# Fitting an antibody to an inovirus-type Gp2 protein

The site on this inovirus-type Gp2 protein from Escherichia coli poses a mixed chemical problem. Its helices and loops set acidic and amide groups, which need polar partners when buried, beside aromatic and aliphatic surfaces that favor shelter from water. The binder, an antibody Fv, has to accommodate both.

Target sequence: MPKSYTPNWFFTALLDNHINQMMARYSCLRALRMDFFYRKDTPDFLQPDHRWLELQLRMLLEQVEQFENIVGFFWVIEWTADHGFHAHVVFWIDRQRVKKIYPFAERIAECWQAITYNCGSAHRKRKLTAVCSHQTRIGNLDAHLTQTD

Starting binder: VH: EVQLQESGPSLVKPSQTLSLTCSVTGDSIDSRFYSWIRKFPGNKLEYMGYISYSGNTNYHPSLKSRISITRDTSKNQHYLQLSSVTTEDTATYYCANDGLEYWGEGTLVTVSA VL: DIVLTQSPATLSVTPGDSVSLSCRASQSVYFRLHWYQQKSHESPRLLIKYASESVSGIPSRFSGSGSGTDFTLSINSVETEDFGMYFCQQSLQLPPTFGGGTKLEIK

The predicted pose of the binder on its target:
Amino acid sequence: MPKSYTPNWFFTALLDNHINQMMARYSCLRALRMDFFYRKDTPDFLQPDHRWLELQLRMLLEQVEQFENIVGFFWVIEWTADHGFHAHVVFWIDRQRVKKIYPFAERIAECWQAITYNCGSAHRKRKLTAVCSHQTRIGNLDAHLTQTD
Amino acid sequence: EVQLQESGPSLVKPSQTLSLTCSVTGDSIDSRFYSWIRKFPGNKLEYMGYISYSGNTNYHPSLKSRISITRDTSKNQHYLQLSSVTTEDTATYYCANDGLEYWGEGTLVTVSA
Amino acid sequence: DIVLTQSPATLSVTPGDSVSLSCRASQSVYFRLHWYQQKSHESPRLLIKYASESVSGIPSRFSGSGSGTDFTLSINSVETEDFGMYFCQQSLQLPPTFGGGTKLEIK
């Protein structure tokens, strides 16, 4: 099975560049980390490569981009024996527009379920510390997009 | 075992609002998505929209201005409202689960003066 | 919207014949194609999901094949209870869309 999406120093550099680009436009960002999976007994799970997941993930991202409070995203696809192909996504939210992330994550998870025709599930992960571009960063982003639970 | 049953008036006048109820047994409506589908005379099927397990909705673009899907979780029911109906809305209306695997019996709604 | 074109519109057969019903999509739907049967005065019944996956409680004489844009429902040795309408449905994009149907009738 191909694992070309497994993070390394190259991934870290891509993430750093992405964060820098976002912070050039926004004063404070909140990270919403979500993982996107297929259920084991579905044809979606059994696909031989990442292309099916990428297609459906891009469909999700097109819908989520229409959410007024999402200002960017970053994603990686991973394969493991337990979960097959799955995605780790960080959605960047303008902190000054969104007070509660929990209902927002639930809406995204339901979009994934609809797009995948009930073959997929999505899970919110522990929140990252907010990142602000003015004067001083108030915390660190969790760069571990492969963590679960 | 999931069972679905549509109910509501079989005759509606043009310009009025069509209102239907889907009663669900064997499952809780806050555990999965539920859909409305209609079948026109001539066997054309049209997906109308869904309501999610948390109450969020998604509608067919052509119906978005006049459709509303709502629910009452205490009664385990969800509801279809279609406003400003015309004779072209005459159809058999079905509710179904999220995989369109379980369908209700359907209810014919005729729109005529 | 993804258009599904079913052919033939009507298929007249004798019980015992084996038949194939066609569904063609206006763009690839990959494996996201499902088949339904609807008899007079009944609700649609799911026969095949995801192009070729069997559904519990459906007789084994029903099978599906194809991927992408061209799909086939096969019925081996048609029985009298099989006469009625057959629809294909795609689940790749919202809204899901249905084909115009094939009527299977007794010759």
């Amino acid at each position: 099975m191909p694992k070309s999406y497994t993070p390394n120093w190259f991934f870290t550099a891509l993430l750093d560049n992405h964060i820098n680009q976002m912070m050039a436009r926004y004063s404070c960002l909140r990270a919403l980390r979500m993982d996107f999976f297929y259920r084991k007994d579905t044809p979606d799970f059994l696909q031989p490569d990442h292309r099916w997941l990428e297609l459906q993930l891009r469909m999700l991202l097109e819908q989520v981009e229409q959410f007024e409070n999402i200002v960017g995203f970053f994603w990686v696809i991973e394969w493991t024996a337990d979960h097959g192909f799955h995605a780790h996504v960080v959605f960047w939210i303008d902190r000054q527009r969104v007070k509660k992330i929990y209902p927002f994550a639930e809406r995204i998870a339901e979009c994934w379920q609809a797009i995948t025709y009930n073959c997929g599930s999505a899970h919110r992960k522990r929140k990252l510390t907010a990142v602000c571009s003015h004067q001083t960063r108030i915390g660190n982003l969790d760069a571990h997009l492969t963590q679960t639970d | 075992e999931v069972q679905l049953q549509e109910s509501g008036p079989s005759l509606v006048k043009p310009s009025q609002t069509l209102s239907l109820t889907c009663s669900v047994t064997g499952d809780s409506i806050d555990s999965r998505f539920y859909s409305w589908i209609r079948k026109f005379p001539g066997n054309k099927l049209e997906y109308m929209g869904y309501i999610s397990y948390s109450g969020n909705t998604n509608y067919h673009p052509s119906l978005k201005s006049r459709i509303s899907i709502t629910r009452d979780t205490s009664k385990n029911q969800h509801y279809l409202q279609l406003s400003s109906v015309t004779t072209e809305d005459t159809a058999t209306y079905y509710c179904a689960n999220d995989g369109l695997e379980y369908w209700g019996e359907g209810t014919l709604v005729t729109v005529s003066a | 919207d993804i258009v599904l074109t079913q052919s033939p519109a009507t298929l007249s057969v004798t019980p015992g014949d084996s038949v194939s019903l066609s569904c063609r999509a206006s763009q690839s739907v990959y494996f996201r194609l499902h088949w339904y049967q609807q008899k007079s005065h009944e609700s649609p019944r799911l026969l095949i999901k995801y192009a070729s996956e069997s559904v519990s409680g459906i007789p084994s004489r029903f099978s599906g094949s194809g991927s992408g844009t061209d799909f086939t429902l096969s019925i081996n040795s048609v029985e009298t209870e099989d006469f009625g309408m057959y629809f294909c449905q795609q689940s790749l994009q919202l809204p899901p869309t249905f084909g115009g149907g094939t009527k299977l009738e007794i010759k």

All structures and binding outcomes here are computed predictions, not measurements. Binder residues carry HC (heavy chain) or LC (light chain) and are numbered sequentially along each chain; unlabelled residues belong to the target. Each design is made from, and compared with, the incumbent, the best design so far.

## 1. HC Tyr50 to Val

Predicted binding by the HC Tyr50 to Val design falls far below the incumbent's. The original ring, in CDR-H2, rests against Ala114, whereas the mutant cannot be placed reliably on the target. Valine is probably too short to fill that space.

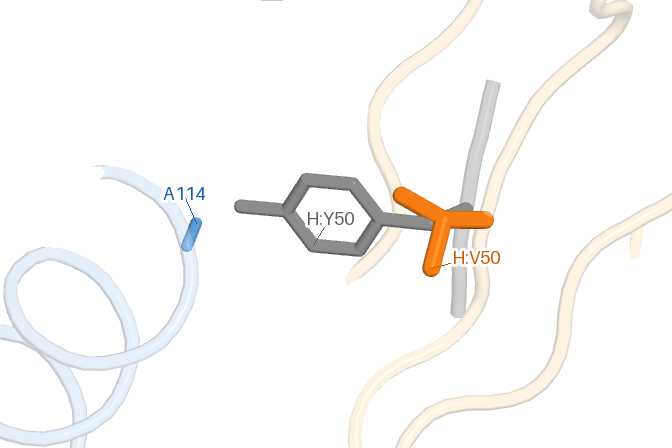
HC Tyr50 to Val beside Ala114, with the old side chain gray, the new one orange and target residues blue. In every panel, a dashed line is a polar contact in that particular model; the text goes by what most predictions agree on, which may be fewer bonds.

## 2. HC Tyr53, Asn56 and Leu100; LC Arg32

For HC Tyr53 to Met, HC Asn56 to Phe, HC Leu100 to Tyr and LC Arg32 to Tyr together, the computed verdict is strongly unfavorable. No dependable pose emerges. In the incumbent, HC Tyr53 and HC Asn56 engage Glu110, and HC Leu100 grazes Tyr117. LC Arg32, in CDR-L1, forms a salt bridge with Asp44, lies against Trp52 and hydrogen-bonds to the Thr116 backbone. Losing its charge is a plausible cause, though not an isolated one.

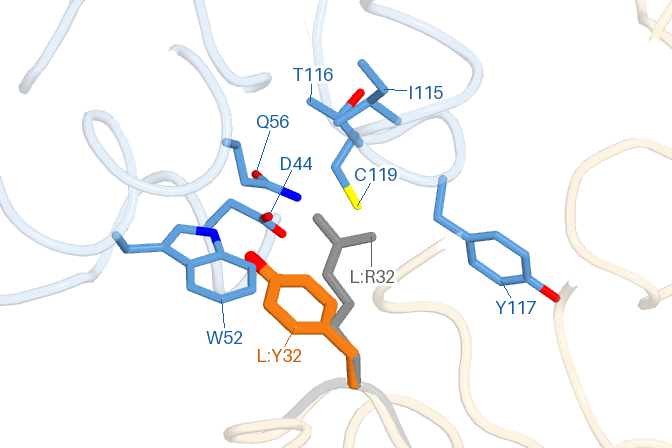
LC Arg32 to Tyr, laid onto the earlier pose, near Asp44, Trp52 and Thr116.

## 3. LC Ser91 to Ile

LC Ser91 to Ile leaves predicted affinity essentially unaltered. Both side chains touch Tyr117 from CDR-L3, but HC Gly99 and LC Gln89 lose their hydrogen bonds to it. Extra nonpolar surface may offset that loss. The incumbent stays.

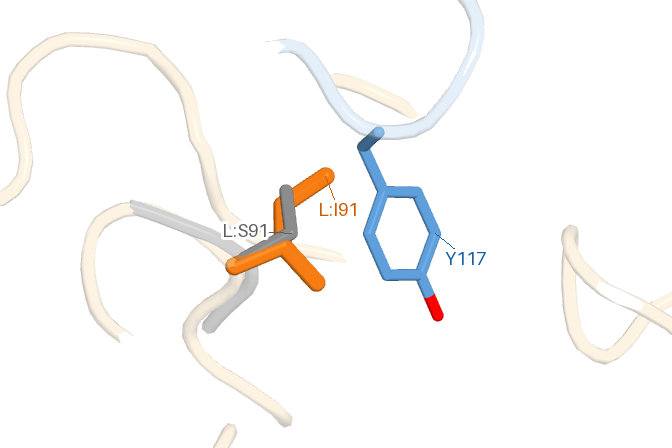
LC Ser91 to Ile beside Tyr117.

## 4. HC Phe33 to Tyr

The modelled effect of HC Phe33 to Tyr is severely unfavorable. The CDR-H1 phenylalanine lies across Glu110, Gln113 and Ala114; with tyrosine, no convincing complex forms. The only addition is a hydroxyl, which may lack room or a hydrogen-bond partner against this helix.

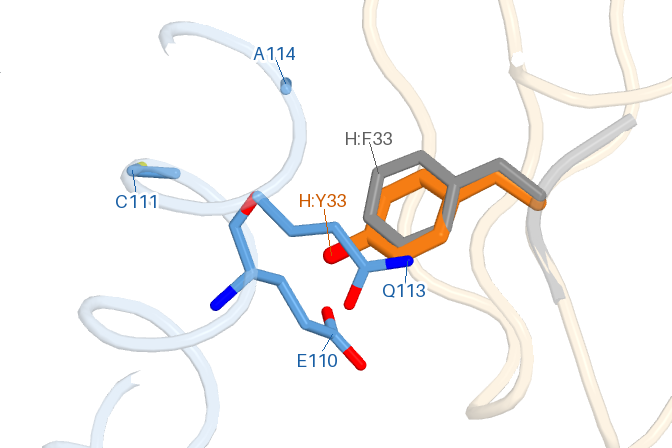
HC Phe33 to Tyr, laid onto the earlier pose, near Glu110, Gln113 and Ala114.

## 5. HC Asp98 to His

With HC Asp98 to His, the predicted complex strengthens, and this design becomes the incumbent. In CDR-H3, aspartate hydrogen-bonds to Asn118; histidine instead bonds to the Ala114 backbone and nestles against Ala114 and Tyr117. A ring offering both polar atoms and a flat face seems to outweigh the lost contacts of HC Gly99, LC His34 and LC Gln89 with Tyr117.

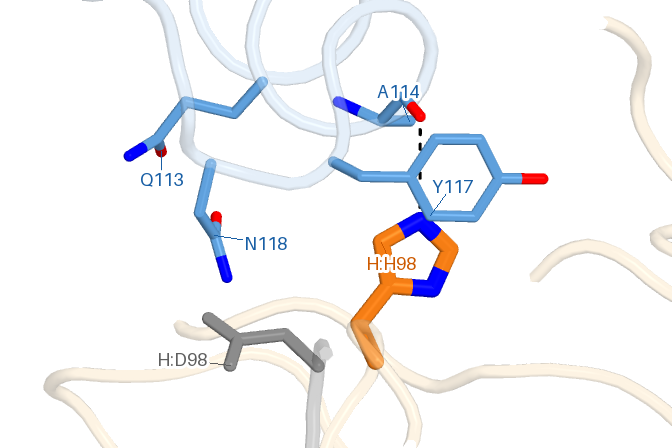
HC Asp98 to His among Ala114, Tyr117 and Asn118.

## 6. HC Tyr50 to Phe

Computed binding by the HC Tyr50 to Phe design resembles the incumbent's, so tyrosine stays. Either ring covers Ala114. Alongside the valine result, this suggests that the ring matters and the hydroxyl is dispensable.

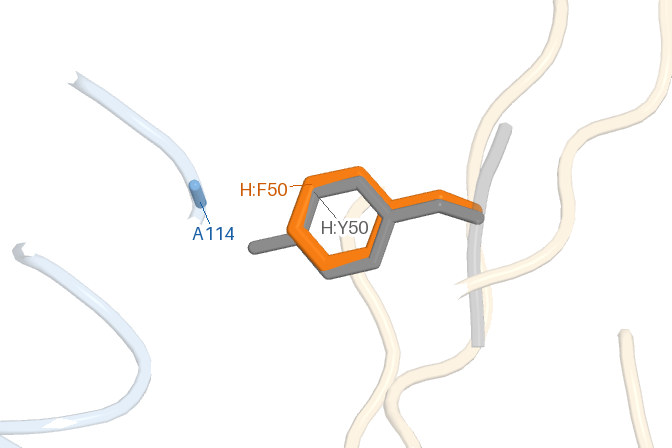
HC Tyr50 to Phe beside Ala114.

## 7. HC Asn56 and Gly99; LC Glu53 and Gln93

For HC Asn56 to Phe, HC Gly99 to Lys, LC Glu53 to Tyr and LC Gln93 to Ile, the predicted verdict is neutral, and none is kept. HC Phe56 trades a hydrogen bond with Glu110 for contact with Arg107. HC Lys99 reaches Tyr117 and Asn118, LC Tyr53 settles onto Pro43, and LC Ile93 only brushes Met59. Gains and losses may cancel.

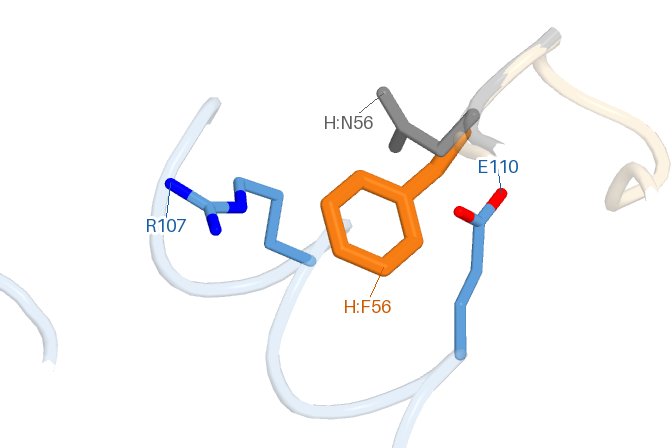
HC Asn56 to Phe near Arg107 and Glu110.

## 8. LC Phe31, Tyr50, Ser91 and Leu94

Together, LC Phe31 to Tyr, LC Tyr50 to Phe, LC Ser91 to Thr and LC Leu94 to Val decrease predicted affinity. LC Tyr31 adds hydrogen bonds to Asp44 and Trp52, LC Phe50 touches Cys119 as well as Pro43, and LC Thr91 still meets Tyr117. However, LC Val94 gives up leucine's contacts with Ala114 and Tyr117, and HC His98 loses its backbone bond. Those losses may dominate, although no single mutation can be blamed.

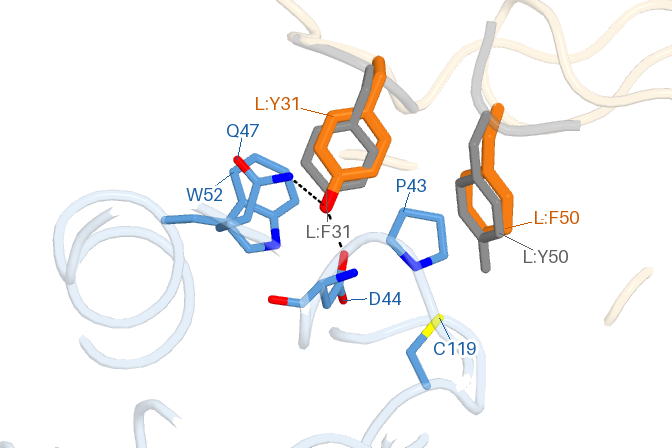
LC Phe31 to Tyr and LC Tyr50 to Phe near Pro43, Asp44, Trp52 and Cys119.

## 9. HC Gly99 to Glu

The computed effect of HC Gly99 to Glu is favorable, making this the new incumbent. Glycine hardly reaches Tyr117, while glutamate lies along Tyr117 and Asn118 and hydrogen-bonds to the latter. Lysine reaches both residues in design 7 without that bond, so the carboxylate may be the useful feature, though the other mutations there blur the comparison.

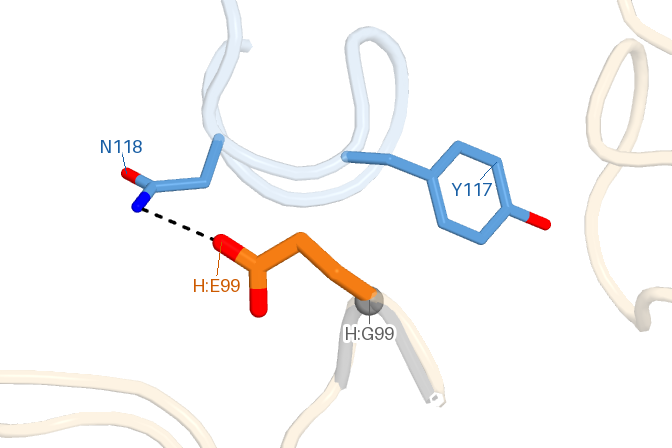
HC Gly99 to Glu beside Tyr117 and Asn118.

## 10. LC Pro96 to Ala

After LC Pro96 to Ala, the modelled complex holds about as before, and the incumbent stands. Proline presses on Tyr117 from CDR-L3, while alanine scarcely touches it. That contact apparently contributes little.

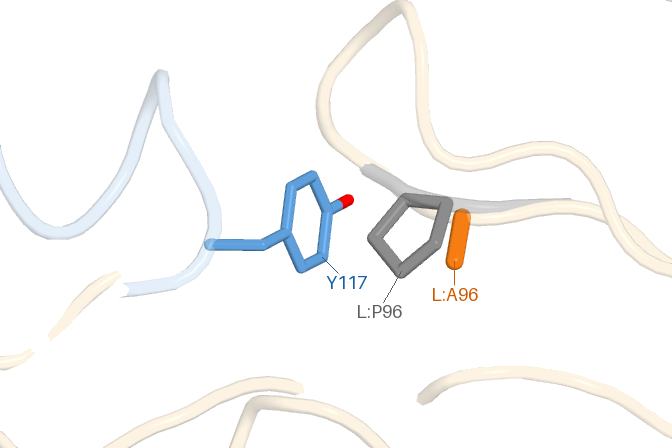
LC Pro96 to Ala beside Tyr117.

## 11. HC Ile29 and Ser52; LC Leu92 and Pro96

With HC Ile29 to Val, HC Ser52 to Thr, LC Leu92 to Phe and LC Pro96 to Ala, predicted binding surpasses the incumbent's, and all four carry forward. LC Phe92 adds Leu55 to leucine's contacts with Trp52 and Met59, covering more of this nonpolar patch. LC Ala96 now makes a backbone hydrogen bond to Tyr117, perhaps because replacing proline frees an amide NH. HC Thr52 preserves the bond to Glu110, and HC Val29, like isoleucine, makes no lasting target contact. The credit belongs to the combination, since alanine alone is neutral.

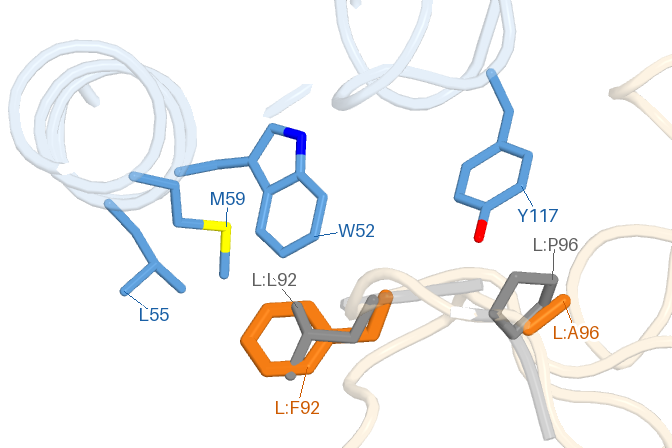
LC Leu92 to Phe and LC Pro96 to Ala with Trp52, Leu55, Met59 and Tyr117.

## 12. HC Thr52; LC Phe31, Arg32 and Ser91

For HC Thr52 to Ser, LC Phe31 to Tyr, LC Arg32 to Tyr and LC Ser91 to Met, the predicted verdict is heavily unfavorable. The incumbent uses these positions to engage Glu110, Asp44, Trp52 and Tyr117, but the mutant finds no trustworthy pose. It shares LC Arg32 to Tyr with design 2, which deepens suspicion of the lost salt bridge without proving the case.

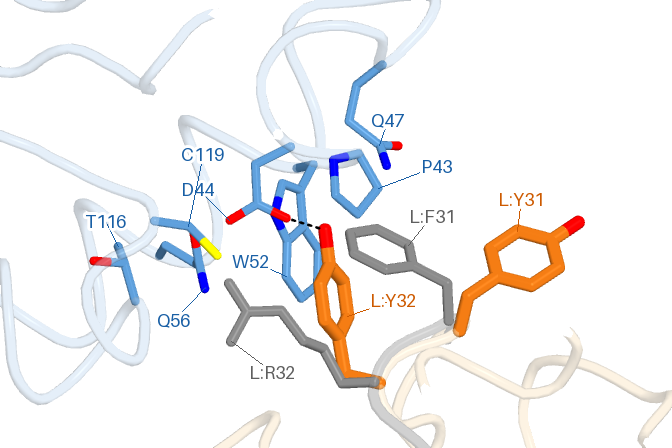
LC Arg32 to Tyr and LC Phe31 to Tyr, laid onto the earlier pose, near Pro43, Asp44, Trp52 and Thr116.

## 13. LC Phe31 to Ile

LC Phe31 to Ile lowers predicted affinity. The CDR-L1 ring spans Pro43, Asp44, Gln47 and Trp52, whereas isoleucine keeps only Pro43. LC Tyr30 picks up Gln47 and Pro48, but HC Glu99 loses its bond to Asn118. A branched side chain seems unable to replace the broad aromatic face.

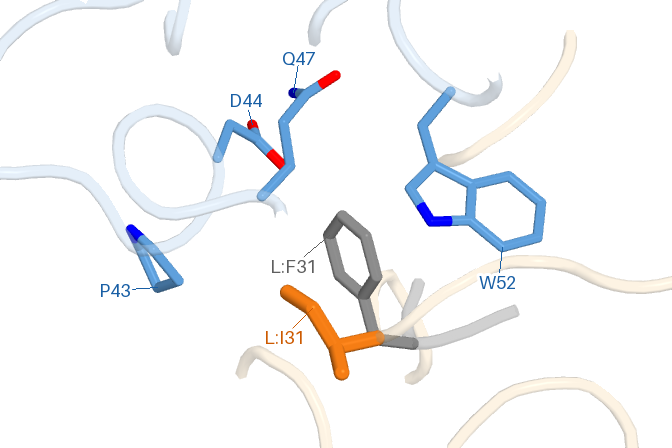
LC Phe31 to Ile among Pro43, Asp44, Gln47 and Trp52.

## 14. LC Tyr50 to Phe

The computed effect of LC Tyr50 to Phe is negligible, so tyrosine remains. Both rings sit against Pro43 and Cys119 from CDR-L2, suggesting that the hydroxyl adds little.

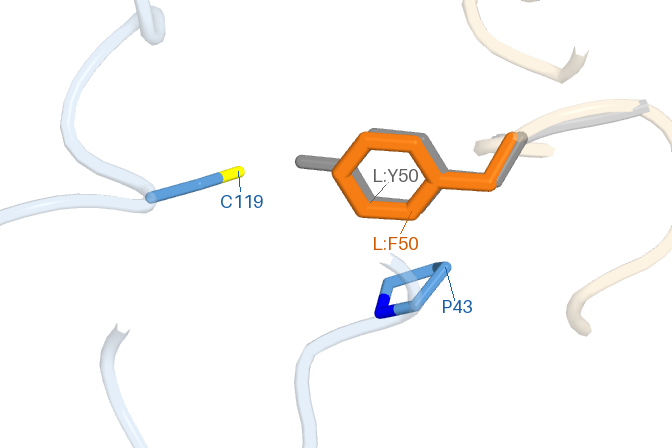
LC Tyr50 to Phe beside Pro43 and Cys119.

## 15. HC Phe33; LC Tyr50, Leu94 and Pro95

With HC Phe33 to Trp, LC Tyr50 to Arg, LC Leu94 to Phe and LC Pro95 to Gly, the predicted complex weakens sharply. HC Trp33 and LC Arg50 keep their predecessors' partners, and LC Gly95 stays marginal. LC Phe94, however, loses leucine's hold on Ala114, Ile115 and Tyr117. HC Tyr50 also leaves Ala114, and HC Tyr53 loses its bonds to Glu110 and Gln113. Larger rings may disturb the fit along this helix, though the mutations cannot be separated.

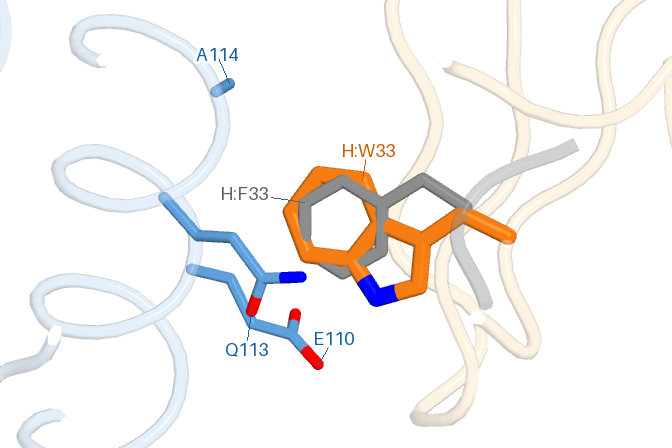
HC Phe33 to Trp against Glu110, Gln113 and Ala114.

## 16. LC Phe92 to Tyr

Modelled binding by the LC Phe92 to Tyr design roughly matches that of the incumbent, which is retained. Both rings cover Trp52, Leu55 and Met59, so there appears to be room for a hydroxyl but no reward for it.

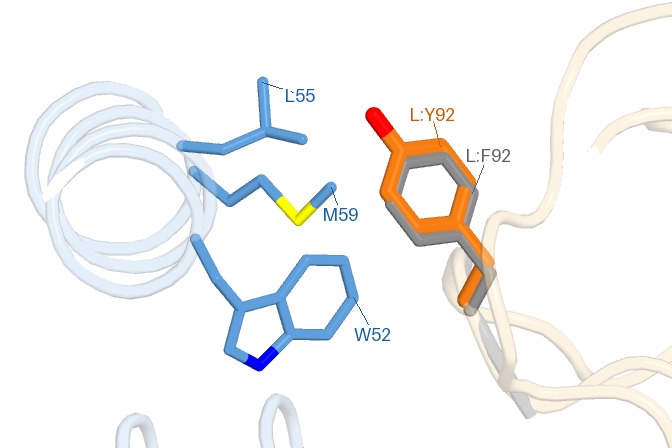
LC Phe92 to Tyr against Trp52, Leu55 and Met59.

## 17. LC Phe31 to Leu

For LC Phe31 to Leu, the predicted verdict is unfavorable. Like isoleucine, leucine retains only Pro43 of the ring's partners, and the bond from HC Glu99 to Asn118 again disappears. Hydrophobicity alone seems insufficient here.

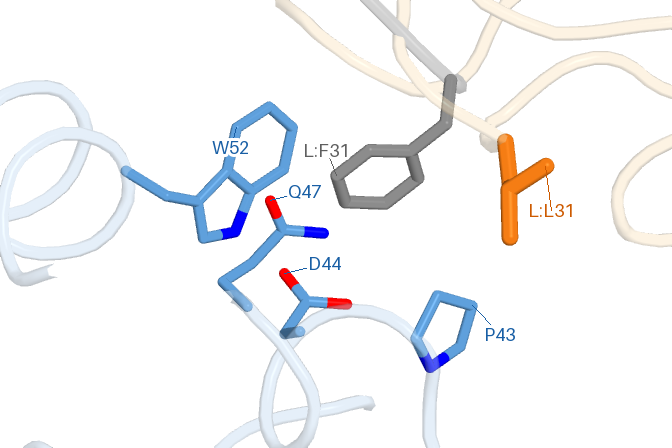
LC Phe31 to Leu among Pro43, Asp44, Gln47 and Trp52.

## What this target wants

The best overall is design 11, predicted to bind far better than the starting antibody. It carries HC Val29, HC Thr52, HC His98, HC Glu99, LC Phe92 and LC Ala96.

Final binder: VH: EVQLQESGPSLVKPSQTLSLTCSVTGDSVDSRFYSWIRKFPGNKLEYMGYITYSGNTNYHPSLKSRISITRDTSKNQHYLQLSSVTTEDTATYYCANHELEYWGEGTLVTVSA VL: DIVLTQSPATLSVTPGDSVSLSCRASQSVYFRLHWYQQKSHESPRLLIKYASESVSGIPSRFSGSGSGTDFTLSINSVETEDFGMYFCQQSFQLPATFGGGTKLEIK

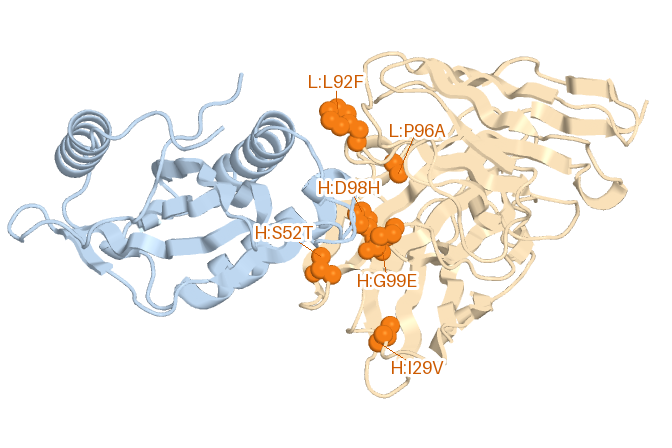
The whole final complex, with the target pale blue, the binder pale orange and side chains that differ from the start as orange spheres.

Along the helix bearing Glu110 and Ala114, the predictions favor phenylalanine at HC 33 and an aromatic ring at HC 50, with small polar side chains at HC 52, 54 and 56 bonding to Glu110. Around Tyr117 and Asn118, they favor histidine at HC 98 and glutamate at HC 99, while LC Leu94 supplies nonpolar contact.

Around Trp52, the favored arrangement has phenylalanine at LC 31, arginine at LC 32 facing Asp44, and probably a ring at LC 92. Phenylalanine and tyrosine serve about equally at HC 50, LC 50 and LC 92.

The predictions argue against valine at HC 50, tyrosine at HC 33 and aliphatic replacements at LC 31. Replacing LC Arg32 or LC Leu94 also looks risky, although that evidence comes only from combined mutations.